The target is the Caenorhabditis elegans homolog of LAMTOR2, a subunit of the Ragulator complex. Its site is largely helical, formed by stretches near the two ends of the chain, and the binder is an antibody Fv.

Target sequence: MLKQKALVDVLGQVNTSGVDGSWLFNKEGLLLAYVGSEQKAVASNVSSALIASVWAALERRANDLKETILVLENGVIGCTLVARTMLLAVKADKSADLGMVRAKLHTLAAYLEQPILSISHDLG

Starting binder: VH: QVQLQQWGAGLLKPSETLSLTCAVYGGSLEDSLWSWIRQPPGKGLEWIGEILYNEYANYNPSLKSRVTMSVDTSKNQFSLKVSSVTAADTAVYFCARRDIYKVYMDVWGKGTTVTVSS VL: QSVLTQPPSASGTPGQRVSISCSGSSSDIVFLGVWWYQQLPGTAPKLLIFNNNKRPSGVPDRFSGSKSGTSASLAISGLRSEDEADYYCAAIDISLMSTVFGTGTKVTVL

The two are predicted to dock like this:
């Protein structure tokens, strides 16, 4: 059984080399876990709701949406779906390599698949 | 579907630079991480590093100071250089593909035996 | 830097069950999952198990994987002579984005 402390520890592992935030939240934007260097709760909750809204809009137009990349003034946010129920996002500054950001995002998503399926079953 | 063909010089003297190349057939470089792995005689696998098509690379920290990887997109190839080789660099060297969506290596080259003589 | 430790060897007679452990020097490396590779003599490694316990198409179901906490295991039931090979677990150290291979286990069929 995966606990919230374990989720936070795992999310923190990708926060290197220009990546400075990571989130796990449901498709409605309800935050499950967040690790970041910024001001925490306000920014993270607003960001997860925004990212979830963008995902939903693009998912309606795509045949198998694999990721979204949000280009911001100060960096990028990459987002992908985990276990059909949760969204994983990472934030990186402008100095970060986009390919590396994508690699970290999908590597962590692949790792989280089974733990999240276990949590989704418990919540369902 | 994706196949890897690798080549390079197999016999080197100490202090020379090892240079290996891997060609990618049946796929593009863009959606994968391209890896090199080595295996000394009778020993286990050691990951050397991986490179993206834009040449961003991650290297094994223990080898990082001597290793450089590169990509030639026009030829659909990626390469490994190991500088200042010693007998400890004698190994079979493999290239491999790691799919960005599946964290494991699913396509491997056949290996190139490299011997560093005294 | 993370290390994945395996027993150096394991053996059995045909029909027996052989198990190979894989344990990490850090609690994080095995926690999220490992992959297993089979390396037949003189060949490149081949993916045997992914996501702790999933088999790619074409891998017989006598190969099985499991994970408990920071330790993973590969089991070969109904051991056959063609199973004589080296076996490696592997994982990604996410903080370094590097692949770590286990120390390897030589399986001998007696």
């Amino acid at each position: 059984m995966l606990k919230q402390k374990a989720l936070v520890d795992v999310l923190g592992q990708v926060n290197t080399s220009g990546v400075d935030g990571s989130w796990l939240f449901n498709k409605e934007g309800l935050l499950l876990a967040y690790v970041g260097s910024e001001q925490k709760a306000v920014a993270s909750n607003v960001s997860s709701a925004l990212i979830a809204s963008v995902w939903a809009a693009l998912e309606r137009r795509a045949n198998d949406l694999k990721e979204t990349i949000l280009v911001l003034e100060n960096g990028v946010i990459g987002c992908t779906l985990v276990a059909r129920t949760m969204l994983l996002a990472v934030k990186a500054d402008k100095s970060a390599d986009l390919g590396m950001v994508r690699a970290k995002l999908h590597t962590l998503a692949a790792y989280l698949e089974q733990p999240i399926l276990s949590i989704s079953h418990d919540l369902g | 579907q994706v196949q890897l063909q690798q080549w390079g010089a197999g016999l080197l003297k100490p202090s020379e630079t090892l240079s290996l190349t891997c060609a990618v057939y049946g796929g593009s470089l863009e959606d994968s991480l391209w890896s090199w792995i080595r295996q000394p005689p009778g020993k286990g696998l050691e990951w050397i590093g991986e490179i993206l098509y834009n040449e961003y690379a991650n290297y094994n920290p223990s080898l990082k100071s001597r290793v450089t990887m590169s990509v030639d997109t026009s030829k659909n190839q990626f390469s490994l250089k190991v500088s200042s080789v010693t007998a400890a660099d004698t190994a079979v060297y493999f290239c491999a593909r790691r799919d960005i969506y599946k964290v494991y290596m699913d396509v491997w080259g056949k290996g190139t035996t490299v011997t560093v003589s005294s | 830097q993370s290390v994945l430790t395996q027993p150096p060897s394991a053996s059995g007679t045909p029909g027996q069950r052989v198990s190979i452990s894989c344990s990490g020097s850090s609690s994080d490396i095995v926690f999220l999952g490992v992959w297993w590779y089979q390396q037949l003599p003189g060949t490149a490694p081949k993916l045997l198990i992914f996501n702790n316990n999933k088999r790619p198409s074409g891998v017989p179901d006598r190969f099985s994987g499991s994970k408990s906490g920071t330790s993973a295991s590969l089991a070969i039931s109904g051991l056959r002579s063609e199973d004589e090979a080296d076996y490696y677990c592997a994982a990604i150290d996410i903080s370094l984005m590097s692949t770590v291979f286990g120390t390897g286990t030589k399986v001998t069929v007696l």

Binder residues are marked heavy or light and numbered sequentially along each chain; all others belong to the target. Initially, the heavy chain mainly covers Asp97 through Thr107, while the light chain meets Tyr111 and the N-terminal helix. Each round mutates the parent, the best design so far. All structures and outcomes here are computed predictions, not experimental findings.

After heavy Tyr56 to Val, does the binder attach better? No, it is predicted to attach about as before, so the parent stays. Valine still meets Asp97 but gives up Met100, which heavy Asn58 picks up, perhaps compensating.

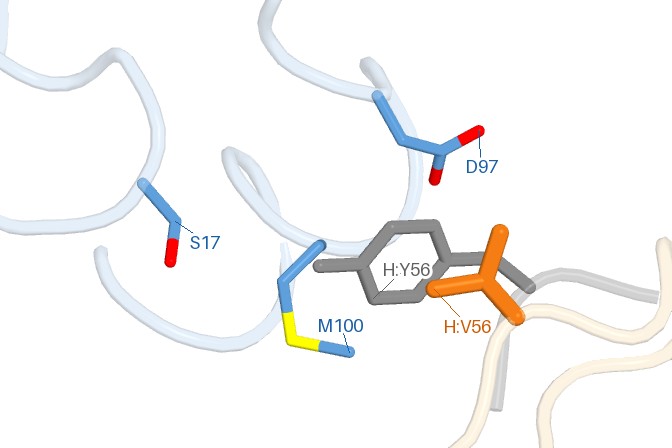
Heavy Tyr56 to Val near Asp97 and Met100, with the old side chain gray, the new one orange and target residues blue. Here and below, any dashes link polar atoms that lie close in one sampled model; the description keeps to bonds found in a majority of the models.

Does light Asp28 to Thr improve binding? No, predicted binding is far worse. The aspartate only grazes Gln13, and the mutant has no reliable placement, so contacts cannot explain the loss.

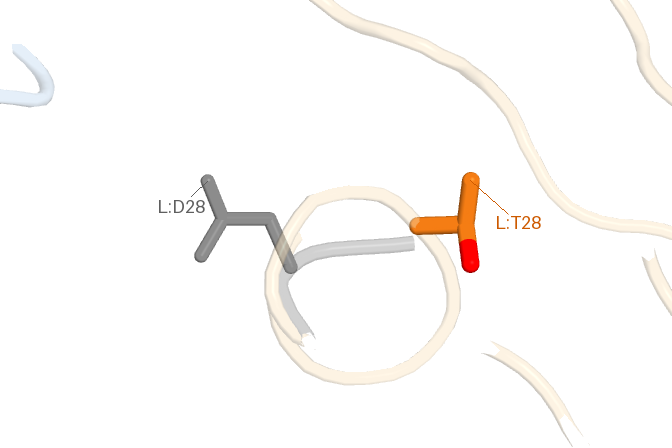
Light Asp28 to Thr, with the old binder overlaid on the new pose.

How do heavy Val103 to Lys and light Met97 to Tyr change binding? They sharply erode it in the model. Both original residues rest on Thr107, the methionine also on Ala103 and Lys104. No convincing complex emerges; added charge or bulk could be responsible.

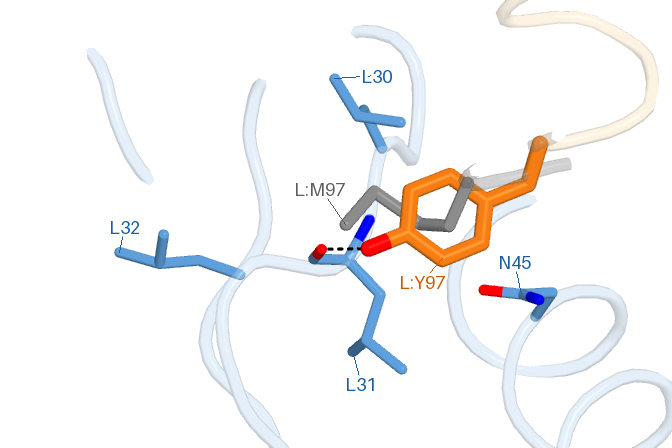
Light Met97 to Tyr, overlaid, with target Leu30, Leu31, Leu32 and Asn45.

Say we make heavy Leu52 to Ser: gain, loss or no real change? A predicted loss. Leucine lies against Gly99, whereas serine merely brushes it and Asp97. Glycine leaves backbone exposed, which a larger nonpolar side chain probably covers better.

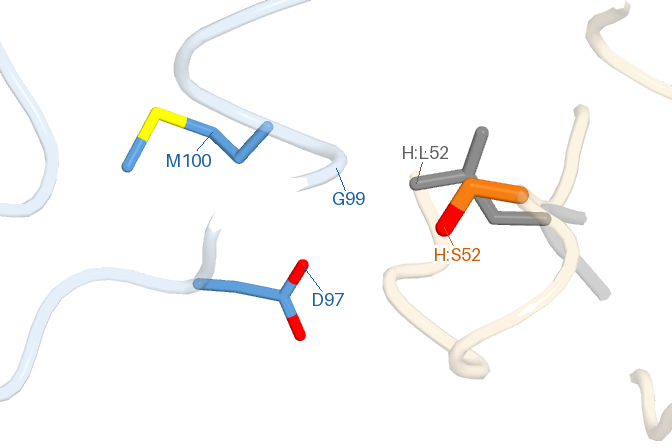
Heavy Leu52 to Ser beside Asp97, Gly99 and Met100.

Does the binder hold better after light Ile92 to Met? Yes, by prediction, and this becomes the parent. Both residues touch Thr107 and Tyr111 and hydrogen-bond to Tyr111 through their backbone. Flexible, unbranched methionine may fit more comfortably, though the contacts reveal no advantage.

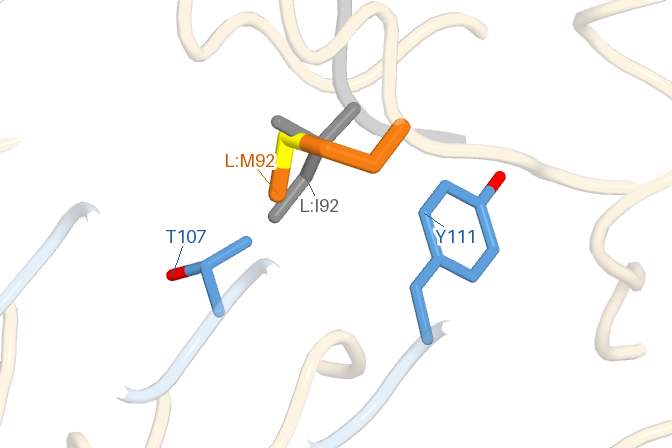
Light Ile92 to Met beside Thr107 and Tyr111.

Does heavy Val103 to Leu improve binding? No, computed binding is far worse. Valine sits against Tyr111 in this parent, while the mutant cannot be placed with confidence. The longer side chain may not fit these particular surroundings.

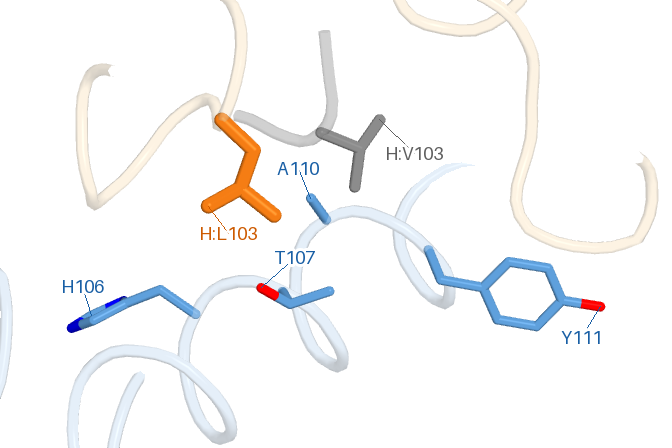
Heavy Val103 to Leu with His106, Thr107, Ala110 and Tyr111.

What do light Phe31 to Leu and light Ile94 to Leu do to binding? They leave the prediction about level, and neither is kept. Light Leu31 only skims Leu2, where the ring rested, while light Leu94 preserves contact with Gln13 and Tyr111.

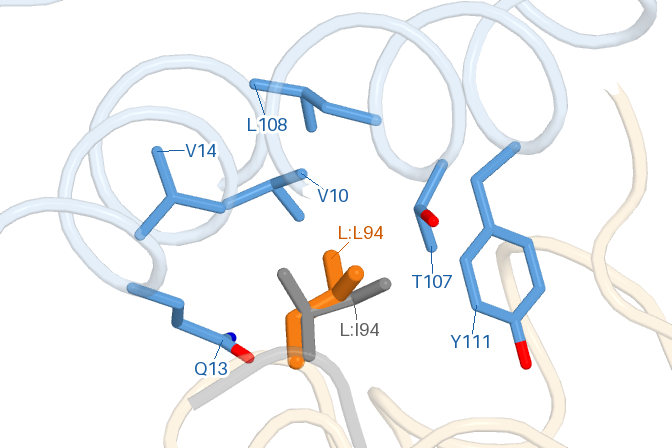
Light Ile94 to Leu near Gln13, Val14 and Tyr111.

Suppose we pair light Gly33 to Phe with light Ile94 to His: gain, loss or neither? A large predicted loss. The phenylalanine meets Ala110, Tyr111 and Gln114, but glycine's backbone hydrogen bond to Tyr111 disappears. The histidine leaves Tyr111 and scarcely reaches Gln13. The binder shifts, and heavy Arg98 loses its hydrogen bond to Thr107, so the new packing seems not to repay the disruption.

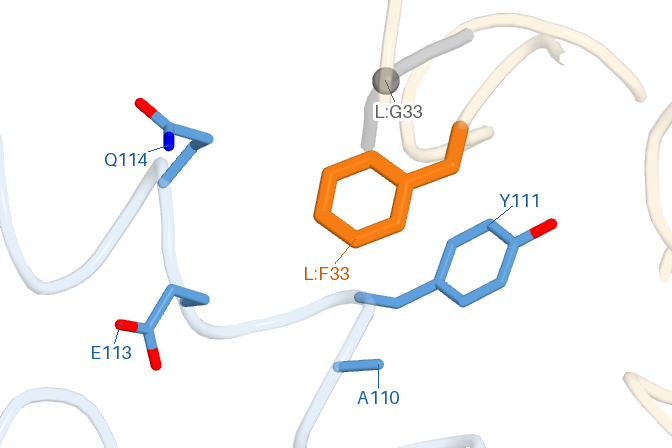
Light Gly33 to Phe with Ala110, Tyr111, Glu113 and Gln114.

Is attachment better after heavy Leu52 to Asn, heavy Tyr56 to Gln, light Gly33 to Glu and light Met92 to Trp? No, it is predicted to be much weaker, with no dependable pose. Polar amides replace the packing over Gly99 and Met100, while charge and bulk arrive beside Tyr111. Any of these could contribute.

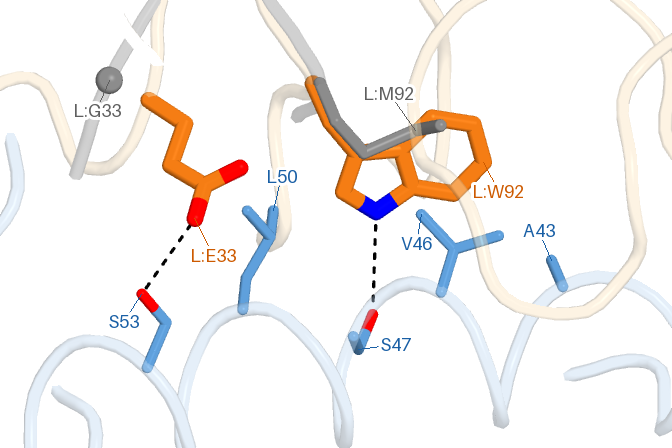
Light Met92 to Trp and light Gly33 to Glu, overlaid, with Val46, Ser47 and Leu50.

Do heavy Tyr56 to Phe and light Ile94 to Thr improve binding? No, modelled binding falls steeply. Without its hydroxyl, the ring keeps Met100 but loses Asp97. Threonine still touches Gln13 and Tyr111, though it offers less nonpolar surface. This round cannot separate the two effects.

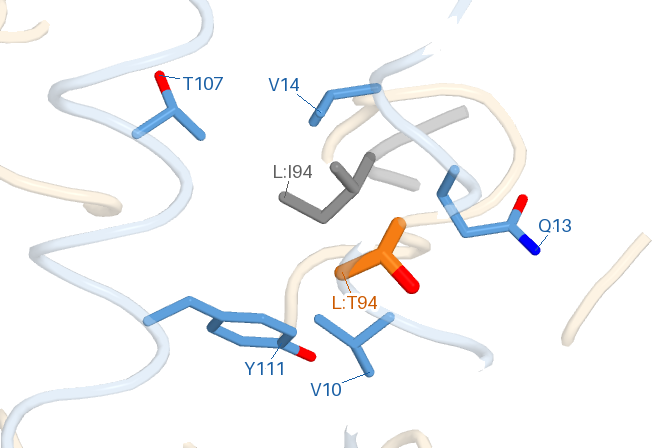
Light Ile94 to Thr near Gln13, Val14 and Tyr111.

How does heavy Tyr56 to Leu change binding? It greatly erodes predicted binding. Yet leucine retains both Asp97 and Met100, and valine was tolerated in the earlier parent. Heavy Tyr101 does lose Lys66, but the contacts offer no clear explanation.

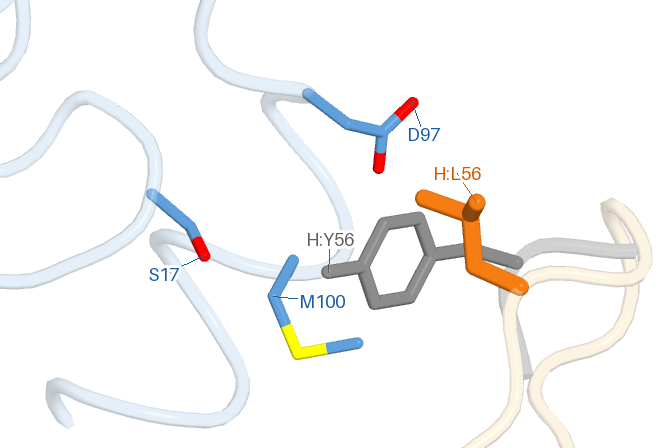
Heavy Tyr56 to Leu with Ser17, Asp97 and Met100.

Take light Phe31 to Leu alone: gain, loss or no real change? No real change is predicted, and the parent stands. Leucine keeps Leu2 and adds Met1, while light Met92 loses its backbone bond to Tyr111, possibly an even trade.

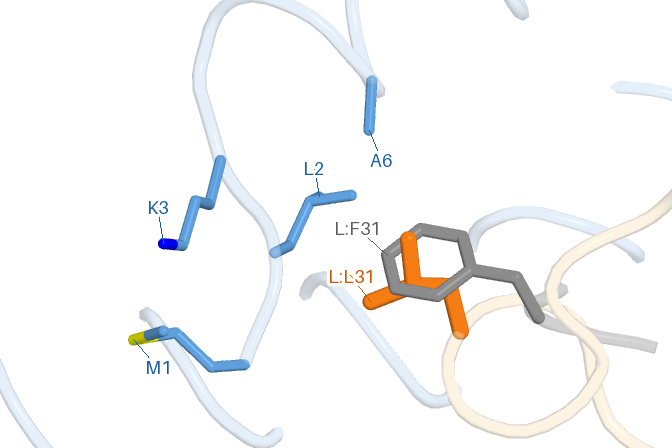
Light Phe31 to Leu with Met1, Leu2, Lys3 and Ala6.

Does the binder attach better with heavy Val103 to Leu, light Gly33 to Ile, light Ile94 to Leu and light Ser95 to Arg? Yes, in the model, and all four pass into the parent. Heavy Leu103 adds Thr107 and Ala110 to its Tyr111 contact. Light Ile33 exchanges a backbone bond for packing against Tyr111, light Leu94 adds Thr107, and light Arg95 stays on Gln13. Fuller nonpolar cover around Tyr111 may explain the gain, though no single mutation can claim it. Heavy Leu103 fared badly alone, so context appears to matter.

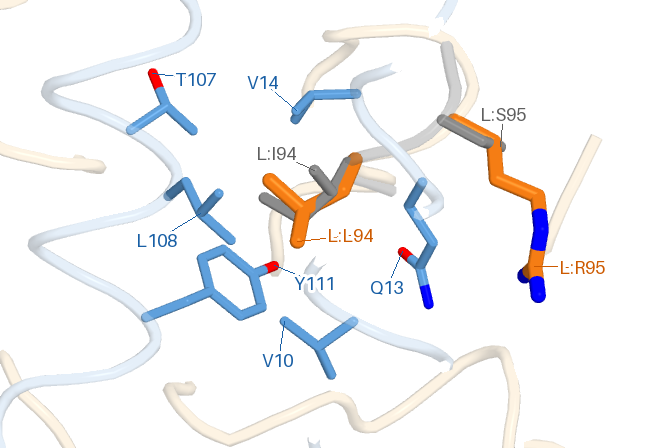
Light Ile94 to Leu and light Ser95 to Arg near Gln13, Thr107 and Tyr111.

Do heavy Asn54 to Tyr, light Met92 to Leu, light Asp93 to Leu and light Met97 to Leu improve binding? No, the prediction is roughly neutral, and none is kept. Heavy Tyr54 retains the hydrogen bond to Asp97 and adds one to Gly99's backbone, but heavy Asp31 loses its salt bridge to Arg102. Light Leu92 loses packing against Tyr111, light Leu93 hardly reaches that ring, and light Leu97 reproduces methionine's contacts. Gains and losses may cancel.

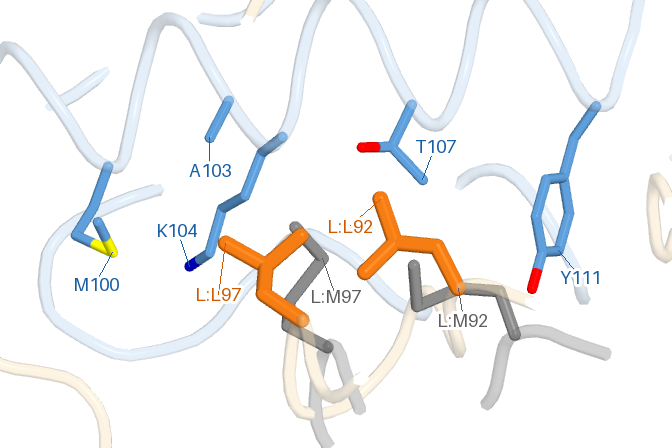
Light Met97 to Leu and light Met92 to Leu with Ala103, Lys104, Thr107 and Tyr111.

How do light Leu32 to Phe and light Met92 to Ile affect binding? They leave computed binding much as it is, so the parent remains. Phenylalanine reaches Val10, Gln13 and Tyr111, where leucine only grazed Tyr111. Isoleucine keeps the backbone bond to Tyr111 but not the packing, perhaps offsetting that.

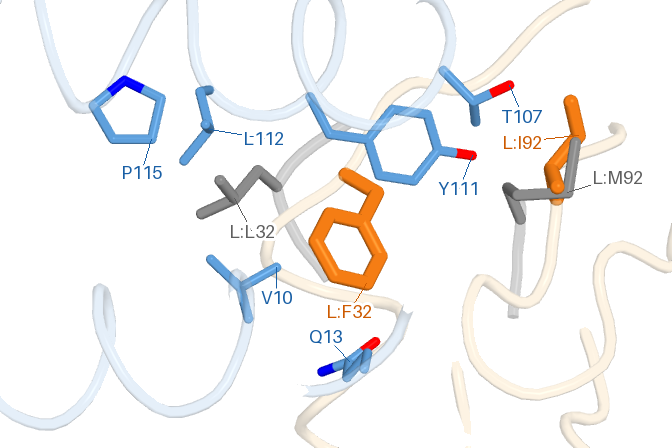
Light Met92 to Ile and light Leu32 to Phe with Val10, Gln13, Thr107 and Tyr111.

Say we introduce light Val30 to Gly and light Phe31 to Leu: gain, loss or neither? A slight predicted gain, and both carry forward. Light Phe31 leaned on Tyr111; the leucine meets Leu2, Ala6, Val10 and Pro115, and its backbone hydrogen-bonds to Tyr111. Light position 30 makes no lasting contact either way. Since the leucine alone was neutral earlier, glycine may help the loop settle, though the parent has also changed.

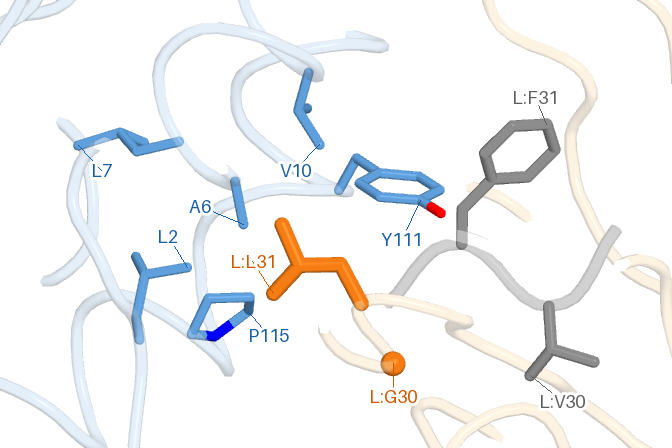
Light Phe31 to Leu and light Val30 to Gly, overlaid, with Leu2, Ala6, Val10, Tyr111 and Pro115.

After light Ile29 to Val and light Asp93 to Gln, does the binder attach better? No, it is expected to attach far less well. The shorter valine loses isoleucine's hold on Leu2, Lys3 and Ala6, while light position 93 still has no steady partner. Heavy Arg98 also loses its bond to Thr107. Lost packing is a plausible cause, but the glutamine could act indirectly.

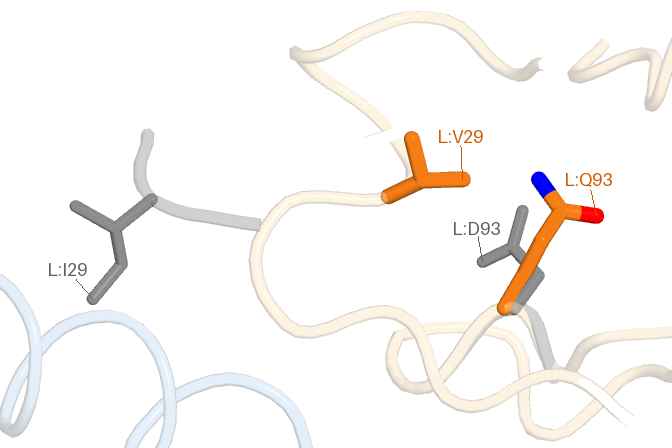
Light Ile29 to Val and light Asp93 to Gln, with the old binder overlaid on the new pose.

The best design, predicted to bind far better than the start, therefore carries heavy Leu103 and light Gly30, Leu31, Ile33, Met92, Leu94 and Arg95.

Its sequence: VH: QVQLQQWGAGLLKPSETLSLTCAVYGGSLEDSLWSWIRQPPGKGLEWIGEILYNEYANYNPSLKSRVTMSVDTSKNQFSLKVSSVTAADTAVYFCARRDIYKLYMDVWGKGTTVTVSS VL: QSVLTQPPSASGTPGQRVSISCSGSSSDIGLLIVWWYQQLPGTAPKLLIFNNNKRPSGVPDRFSGSKSGTSASLAISGLRSEDEADYYCAAMDLRLMSTVFGTGTKVTVL

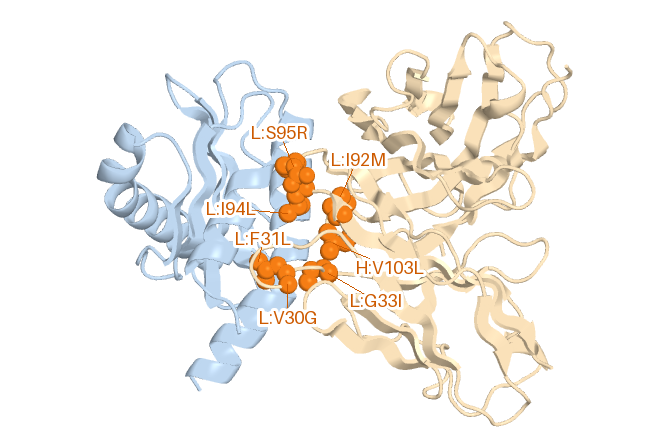
The final complex, with the target pale blue, the binder pale orange and side chains changed from the start as orange spheres.

So what does this target want? The predictions favor aliphatic side chains around Thr107 and Tyr111, supplied by heavy 103 and light 33, 92, 94 and 97, with light Ile29 and light Leu31 covering the target's N-terminal region. They favor leucine at heavy 52 over Gly99, and keeping tyrosine at heavy 56, although valine was tolerated. Heavy Ile100 and heavy Tyr101 rest against His106, and polar partners complete the interface: heavy Asp31 for Arg102, heavy Asn54 for Asp97 and heavy Arg98 for Thr107.

The predictions disfavor serine at heavy 52, leucine at heavy 56 and threonine at light 28. Less certainly, because the mutations came in groups, they disfavor shortening light 29, polar residues at light 94, charge at heavy 103 or light 33, and aromatic rings at light 33, 92 or 97. Around Tyr111, they favor judging side chains together, since one that fails alone can belong to a better combination.